Engineer: The target is a HIT family protein from Salinisphaera sp.

Target sequence: MTPPVRIAPIVLYPEPTPMDINEQLLADCHMLGSLERASVLLHRNASVGWLILVVDTAAIDWHQLDDDEHARVAAQVRALSRFVANEFEADKLNVATLGNQVAQMHIHIIARHRNDPCWPRPVWGNLDQSSDYSATMIATLRDRLVGELGLETAGLA

Starting nanobody, numbered sequentially: EVQLVESGGGLVQAGGSLRLSCAASGSIYFIYRMGWYRQAPGKQRVVVASINFYGRIKYSNSVKGRFTISRDNAKNTVYLQMNSLKPEDTAVYYCWLEQYGSDDYWGQGTQVTVSS

Computed backbone of the complex, before any changes:
Amino acid sequence: MTPPVRIAPIVLYPEPTPMDINEQLLADCHMLGSLERASVLLHRNASVGWLILVVDTAAIDWHQLDDDEHARVAAQVRALSRFVANEFEADKLNVATLGNQVAQMHIHIIARHRNDPCWPRPVWGNLDQSSDYSATMIATLRDRLVGELGLETAGLA
Amino acid sequence: EVQLVESGGGLVQAGGSLRLSCAASGSIYFIYRMGWYRQAPGKQRVVVASINFYGRIKYSNSVKGRFTISRDNAKNTVYLQMNSLKPEDTAVYYCWLEQYGSDDYWGQGTQVTVSS
């Protein structure tokens, strides 16, 4: 008589989550919280201030957003850019979408400094491995985003 | 009110090193930037170095390459490692901090004297 196959535990009350996020983005980043139909991530490389807006959409490119989605995402990018520029005291921002490896629509917002590790080159292919953020820094940044942009953190551990 | 307590000043010969520390206590909300100013006899108080919460550092040109600033966010403490000291570094060194969107706070100062 073979023992029965163990069934995975059933989740009786699933936690509300804003969206499914691509596993590579979660591997590269800390989840900070959500905005309307979007998530805000912090890239682990602490040598530059690097936030990512992940858009909860079927679109993979900017031109595929309908008018309402486009207006909302543009406003979110502008508000987040203002925050990144001020909070990280940027000399310049780099705001870009790539998507060649991860098709899920995500927009990079990167604080650049004239003395950052790869100025004036883009960060892609030009940053070495660096230390991650401390838990205190992540928690503080999250609280700042709650206060400045209304970031929602419900459902985060 | 925030209180700043400096330590590590003193007398040192040219070419020597000192490490200054400054701990903040009291009604701490969010210390965005911490740093050091100095005032030589008969001169204006000028910035030496500062560091923000995320590690963005600024140095005055006169100390770049010789001084290193760091901070411990958990302890609300800023450090200044001063190497290759010169007589012209002789000054009262003031710890300074900026809370987000509010008042600056200053320490009482610690004397650094570099003899030739």

Analyst: Every structure and change in binding here is predicted rather than measured.

Engineer: The first mutant changes the binder's tyrosine 54 to phenylalanine, in CDR2. What happens?

Analyst: Tyr54 hydrogen-bonds to the target's Glu87 and rests against Glu87, Phe88 and Leu141. The mutation is predicted to impair binding severely. No reliable pose emerges, and since only the hydroxyl is removed, its bond probably anchors the starting arrangement.

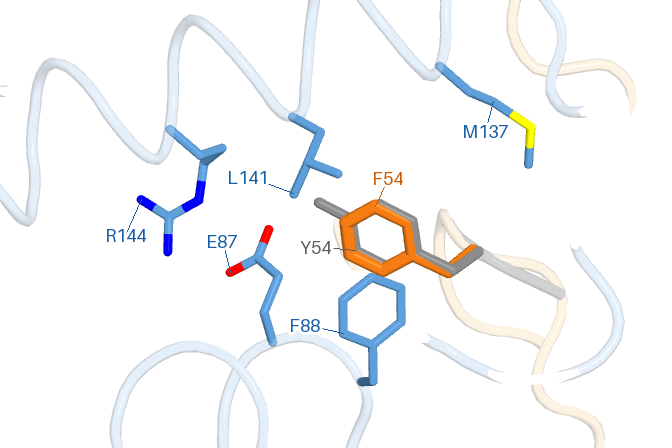
Tyrosine 54 to phenylalanine near target Glu87, Phe88 and Leu141, with the old side chain gray, the new one orange and target residues blue. In every panel, a dashed line is a polar contact in that particular model; the text counts only contacts that most of the models share.

Engineer: What about arginine 56 to serine, also in CDR2?

Analyst: Arg56 forms a salt bridge with target Asp91, touches His113 and hydrogen-bonds to Asn115. This mutant is less likely to bind, by the model. Its placement is uncertain, but serine is presumably too short to replace those contacts.

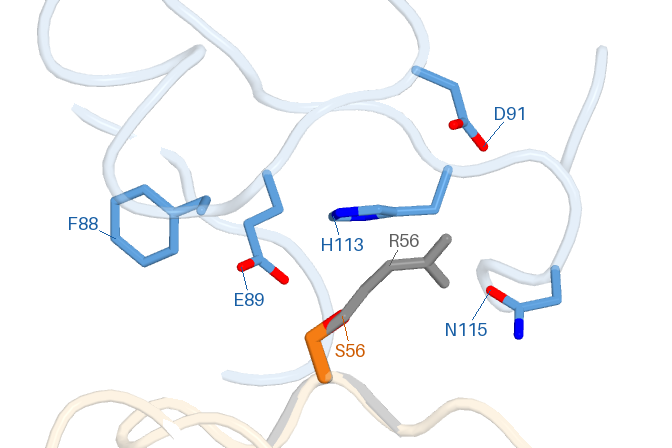
Arginine 56 to serine beside target Asp91, His113 and Asn115.

Engineer: And phenylalanine 53 to glutamine in CDR2, with tyrosine 100 to arginine in CDR3?

Analyst: Phe53 lies against target Met137 and Thr140, while Tyr100 contacts target Arg144 and hydrogen-bonds to Glu148. The modelled interaction gets much weaker, with no dependable pose. Lost nonpolar contact or repulsion from Arg144 could be responsible. The starting design remains the current lead.

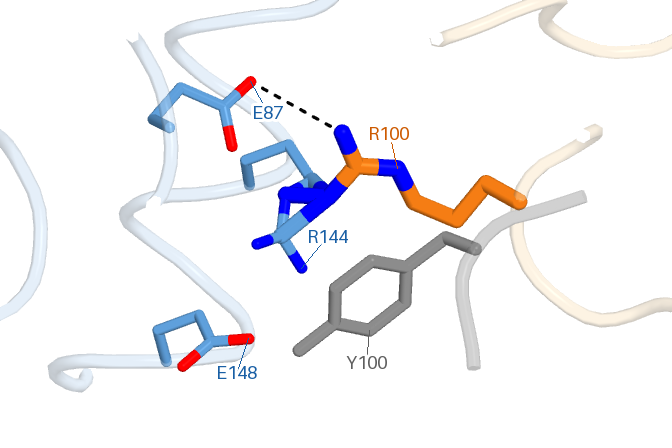
Tyrosine 100 to arginine near target Glu87, Arg144 and Glu148.

Engineer: Next come phenylalanine 30 to tryptophan in CDR1, tyrosine 54 to phenylalanine and arginine 56 to tyrosine.

Analyst: Phe30 touches target Thr140 and Arg144, Tyr54 bonds to target Glu87, and Arg56 pairs with target Asp91. Together the mutations are predicted to improve binding, and this becomes the current lead.

The binder shifts. Trp30 meets target Tyr133 and Met137, Phe54 settles among target Ala46, Val48, Gly49, Phe88 and Tyr133, and Tyr56 lies along target Glu89, Asp91 and His113. Phe54, harmful alone, now has largely nonpolar surroundings that plausibly suit a ring without a hydroxyl, though no single mutation can take the credit.

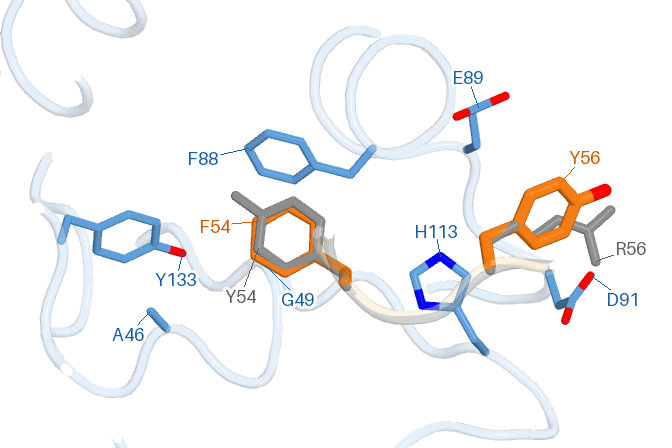
Tyrosine 54 to phenylalanine and arginine 56 to tyrosine among target Ala46, Phe88, Glu89, His113 and Tyr133.

Engineer: What if that lead changes tryptophan 30 to phenylalanine?

Analyst: Trp30 sits against target Tyr133 and Met137. Reverting it makes the design far less likely to bind, by the model, and leaves its position unresolved. The larger ring seems to support the shifted arrangement, which may explain why Phe54 fares poorly without it.

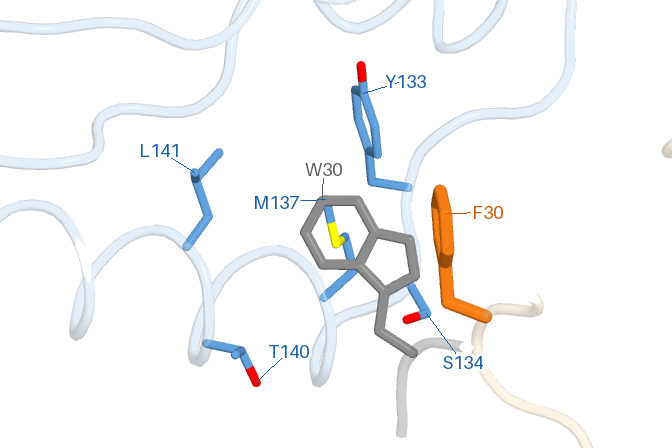
Tryptophan 30 to phenylalanine beside target Tyr133, Met137 and Thr140.

Engineer: How about phenylalanine 54 to glutamate with tyrosine 56 to isoleucine?

Analyst: Phe54 occupies the nonpolar patch around target Val48 and Phe88, and Tyr56 covers target Glu89, Asp91 and His113. The modelled interaction gets far weaker. There is no trustworthy structure; burying a charge in that patch is a likely cost, but isoleucine may contribute.

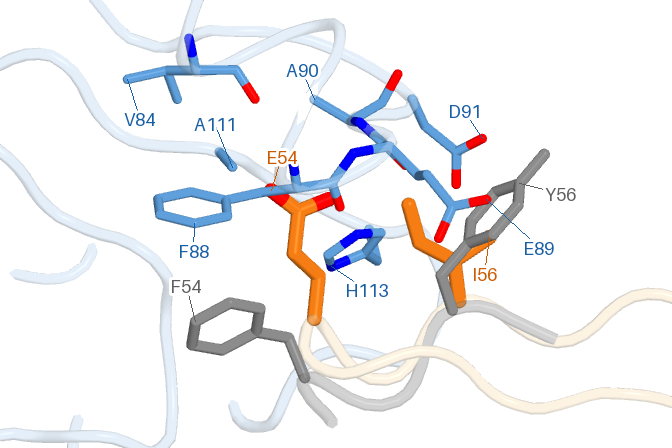
Phenylalanine 54 to glutamate and tyrosine 56 to isoleucine near target Phe88, Glu89, Asp91 and His113.

Engineer: And tyrosine 32 to arginine in CDR1, with tyrosine 56 to tryptophan?

Analyst: Tyr32 hydrogen-bonds to the backbone of target Glu87 and leans on Phe88, while Tyr56 lies by target His113. The pair is predicted to impair binding greatly, and no clear pose results. Arginine may be a poor partner for Phe88, or tryptophan too bulky at binder position 56.

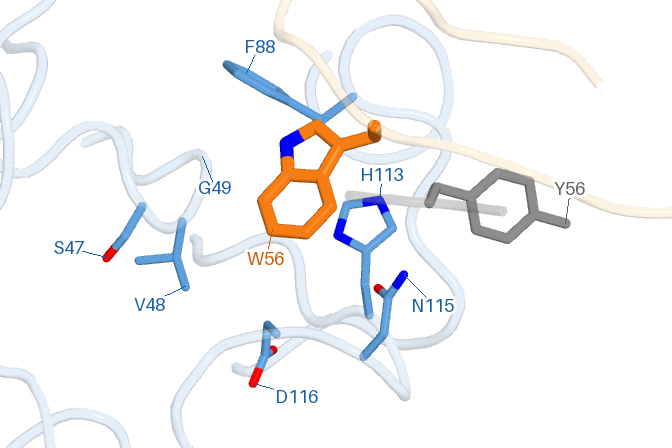
Tyrosine 56 to tryptophan near target Phe88, His113 and Asn115.

Engineer: What do tyrosine 32 to phenylalanine and phenylalanine 54 to tyrosine do?

Analyst: Both old rings touch target Phe88, and Tyr32 also has its bond to the target backbone. The mutant is less likely to bind, by the model. The pose shifts: Tyr54 bonds to target Glu87 again, Phe32 touches target Glu89, and Trp30 leaves target Tyr133 and Met137 for Thr140 and Arg144. This resembles the start, so the hydroxyl on Tyr54 may draw the binder back.

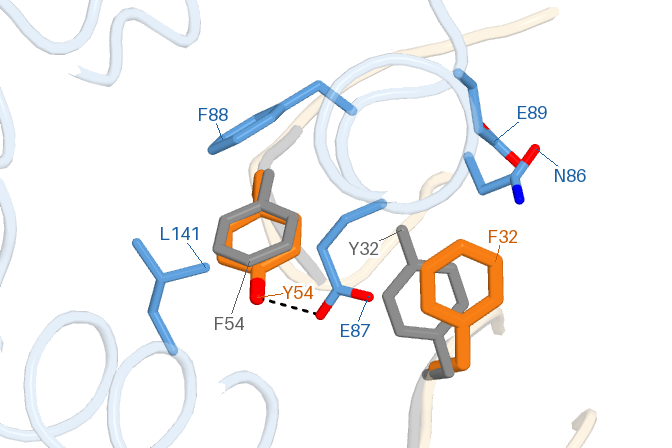
Phenylalanine 54 to tyrosine and tyrosine 32 to phenylalanine around target Glu87, Phe88, Glu89 and Leu141.

Engineer: Now asparagine 52 to glutamine, tyrosine 56 to isoleucine and isoleucine 57 to leucine, all in CDR2.

Analyst: Asn52 hydrogen-bonds to target Glu89 and the Phe88 backbone, Tyr56 also contacts Glu89, and Ile57 only grazes target Asn115. The modelled interaction gets much weaker, without a settled pose. Glutamine's extra length might spoil those bonds, but the three effects cannot be separated.

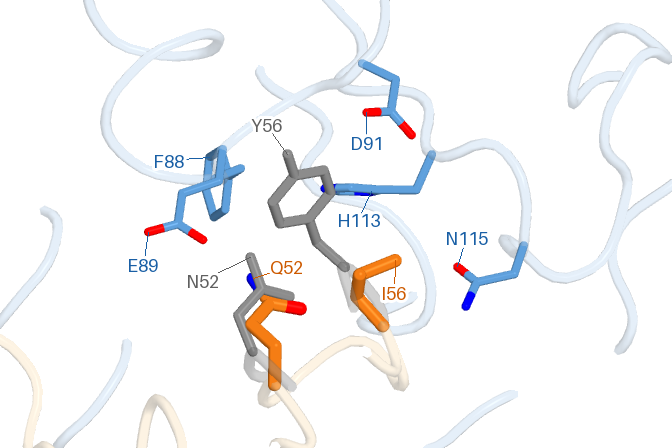
Tyrosine 56 to isoleucine and asparagine 52 to glutamine near target Phe88, Glu89 and His113.

Engineer: What about phenylalanine 54 to aspartate with tyrosine 100 to lysine?

Analyst: Phe54 fills the nonpolar patch, while Tyr100 now bonds to target Glu87 and lies across Thr140, Leu141 and Arg144. These mutations are predicted to impair binding sharply. The binder cannot be placed reliably, perhaps because charged groups replace two well-seated rings.

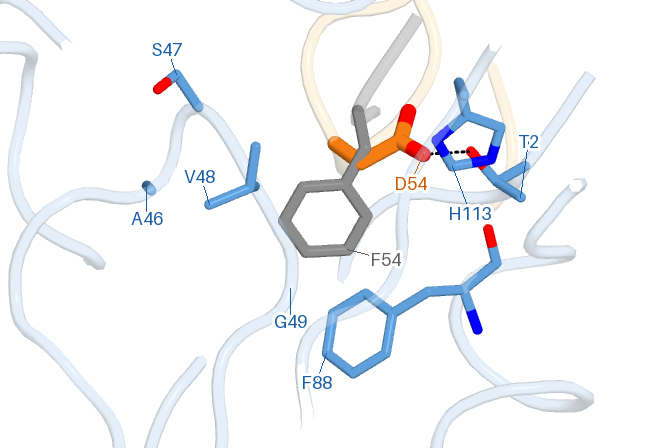
Phenylalanine 54 to aspartate near target Ala46, Val48, Gly49 and Phe88.

Engineer: And tyrosine 32 to tryptophan with tyrosine 56 to serine?

Analyst: Tyr32 engages target Phe88 and the Glu87 backbone, and Tyr56 rests on target Glu89, Asp91 and His113. The modelled interaction gets stronger, making this the current lead.

Trp32 keeps the Phe88 contact, and Ser56 hydrogen-bonds to Glu89 as the binder's Asn52 gives up that bond. Serine is unfavorable in the starting design, so its value may depend on the shifted pose or on Trp32. Either mutation could supply the gain.

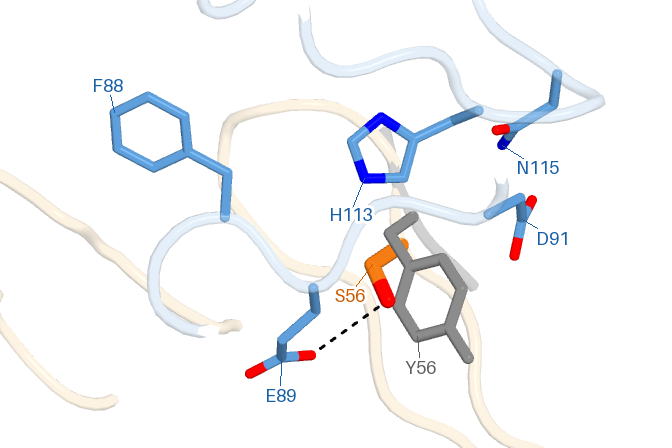
Tyrosine 56 to serine beside target Glu89, Asp91 and His113.

Engineer: Next are arginine 33 to proline in CDR1, phenylalanine 53 to aspartate and phenylalanine 54 to tryptophan.

Analyst: Arg33 makes a salt bridge with target Glu89, Phe53 touches target Ala46 and Met137, and Phe54 sits in its patch with a backbone bond to target His113. This mutant is far less likely to bind, by the model, and has no convincing pose. A lost charge pair, lost nonpolar contact and crowding are all plausible causes.

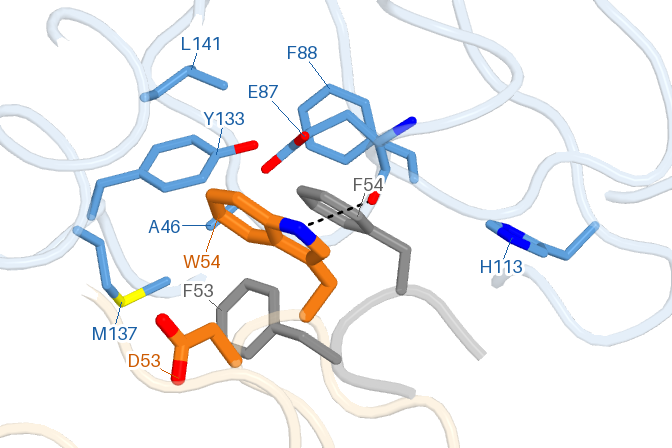
Phenylalanine 54 to tryptophan and phenylalanine 53 to aspartate near target Ala46, Phe88, Tyr133 and Met137.

Engineer: How do phenylalanine 53 to valine, phenylalanine 54 to aspartate and tyrosine 100 to leucine fare?

Analyst: The phenylalanines cover target surface including Ala46, Val48 and Met137, and Tyr100 bonds to target Glu87. The combination is predicted to impair binding heavily. With the geometry undetermined, the simplest inference is that removing three rings sacrifices too much contact.

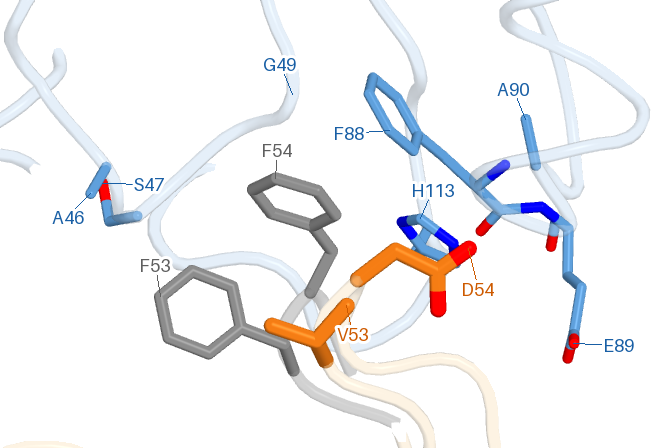
Phenylalanine 54 to aspartate and phenylalanine 53 to valine near target Ala46, Gly49, Phe88 and His113.

Engineer: And phenylalanine 53 to valine with isoleucine 57 to serine?

Analyst: Phe53 spans target Ala46 and Met137, whereas Ile57 just brushes target Asn115. The modelled interaction gets far weaker, and no firm pose appears. Valine may be too small to span that gap, although Ile57 could matter for the loop's shape.

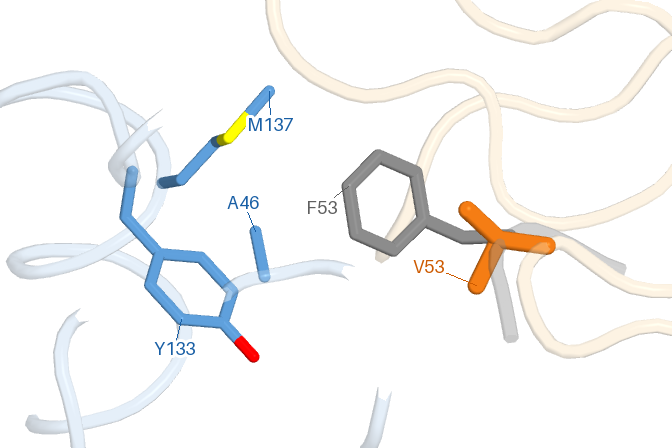
Phenylalanine 53 to valine beside target Ala46, Tyr133 and Met137.

Engineer: What does phenylalanine 54 to tyrosine do alone?

Analyst: Phe54 contacts target Val48, Gly49, Phe88 and Tyr133. By the model, the mutant is much less likely to bind. Tyr54 bonds to target Glu87 and touches Phe88 and Leu141, while the binder's Asn52 and Ser56 lose their hydrogen bonds. The hydroxyl that helps the starting design apparently fits badly in the nonpolar patch.

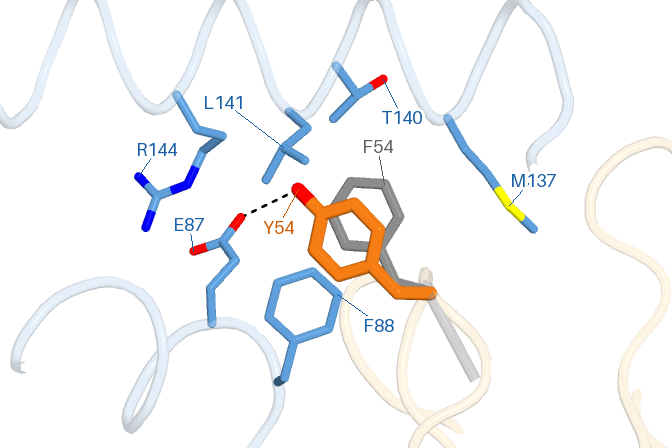
Phenylalanine 54 to tyrosine near target Glu87, Phe88 and Leu141.

Engineer: And serine 102 to glycine, in CDR3?

Analyst: Ser102 has no consistent contact with the target. The mutation is predicted to improve binding and joins the current lead. Gly102 has no such contact either, so the contacts do not explain the gain.

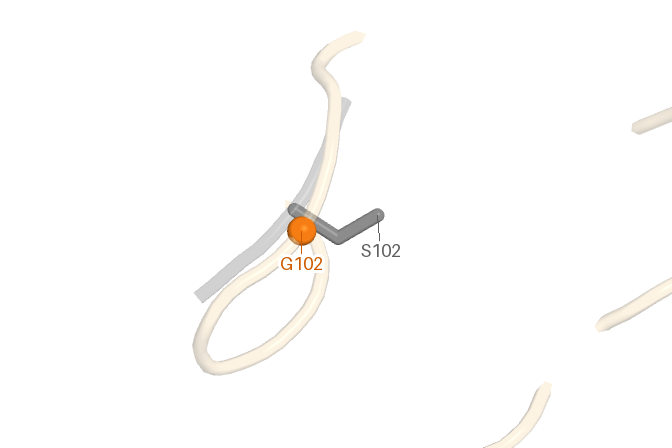
Serine 102 to glycine, with no target residue close enough to draw.

Engineer: What about arginine 33 to tyrosine with tyrosine 100 to asparagine?

Analyst: Arg33 pairs with target Glu89, and Tyr100 engages target Glu87, Thr140, Leu141 and Arg144. The modelled interaction gets much weaker. Tyr33 hydrogen-bonds to Glu89 and Asn100 to Arg144, while Trp30 loses target Tyr133 and Ser56 loses its bond. The new hydrogen bonds probably cannot replace a salt bridge and a broad ring contact.

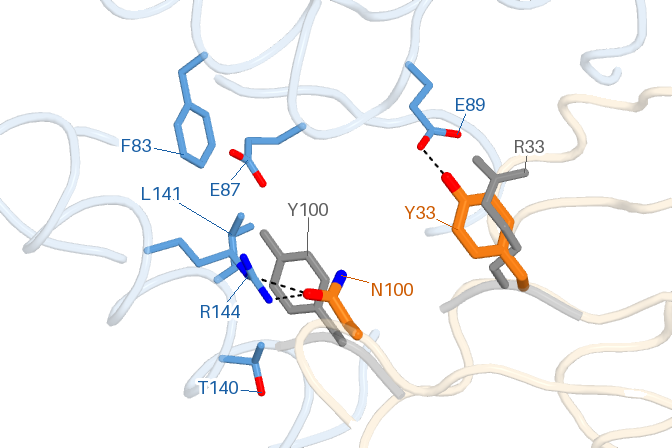
Tyrosine 100 to asparagine and arginine 33 to tyrosine near target Glu87, Glu89 and Arg144.

Engineer: And tryptophan 32 to methionine?

Analyst: Trp32 leans on target Phe88. Predicted binding is essentially unchanged, and the current lead keeps tryptophan. Met32 also touches Phe88, suggesting that a flexible nonpolar side chain can serve here. Ser56 trades its bond to target Glu89 for contact with His113.

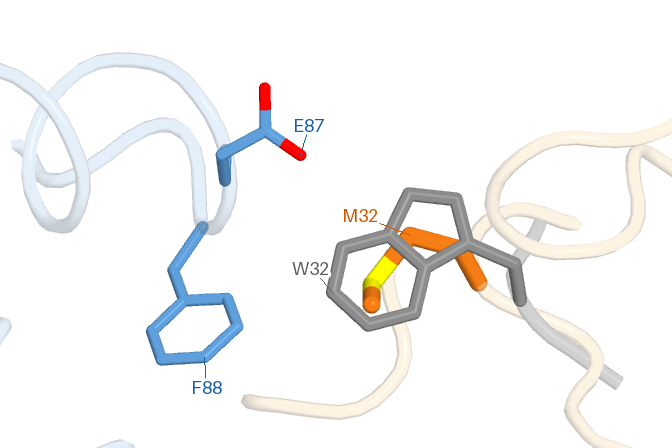
Tryptophan 32 to methionine beside target Glu87 and Phe88.

Engineer: Which design is best overall?

Analyst: It carries phenylalanine 30 to tryptophan, tyrosine 32 to tryptophan, tyrosine 54 to phenylalanine, arginine 56 to serine and serine 102 to glycine. It is far more likely to bind than the start, by the model, and its interface is predicted with confidence.

Its sequence: EVQLVESGGGLVQAGGSLRLSCAASGSIYWIWRMGWYRQAPGKQRVVVASINFFGSIKYSNSVKGRFTISRDNAKNTVYLQMNSLKPEDTAVYYCWLEQYGGDDYWGQGTQVTVSS

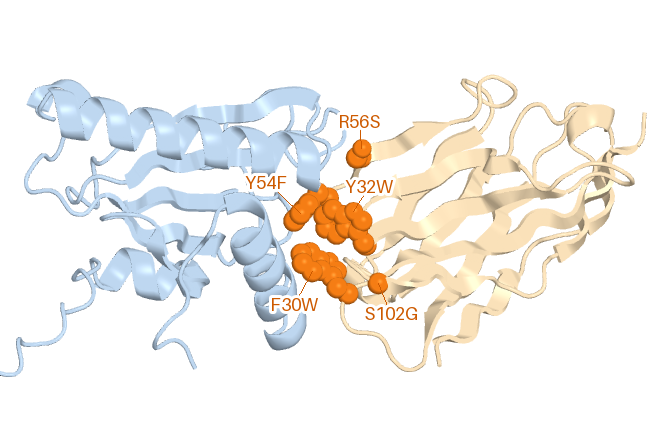
The whole final complex, with the target pale blue, the binder pale orange and side chains that differ from the start as orange spheres.

Engineer: So what does this target want from a binder?

Analyst: The predictions favor an aromatic core on the binder: Trp30 against target Tyr133 and Met137, Phe53 across target Ala46 and Met137, and Phe54 among target Val48, Gly49, Phe88 and Tyr133. Trp30 and Phe54 belong together, since reverting either is very costly. A sizeable nonpolar side chain at binder position 32 covers target Phe88.

Around that core, they favor Arg33 pairing with target Glu89, Asn52 bonding to the target's Phe88 backbone, and Tyr100 linking target Glu87 to the helix bearing Arg144, though none of these is changed alone. Serine at binder position 56 suits this arrangement, and glycine at 102 helps without a steady contact.

They argue against a hydroxyl at binder position 54 once the ring occupies the nonpolar patch. On the evidence of combined mutations, they also disfavor a charge there, a small or polar residue at 53, and giving up Arg33 or Tyr100.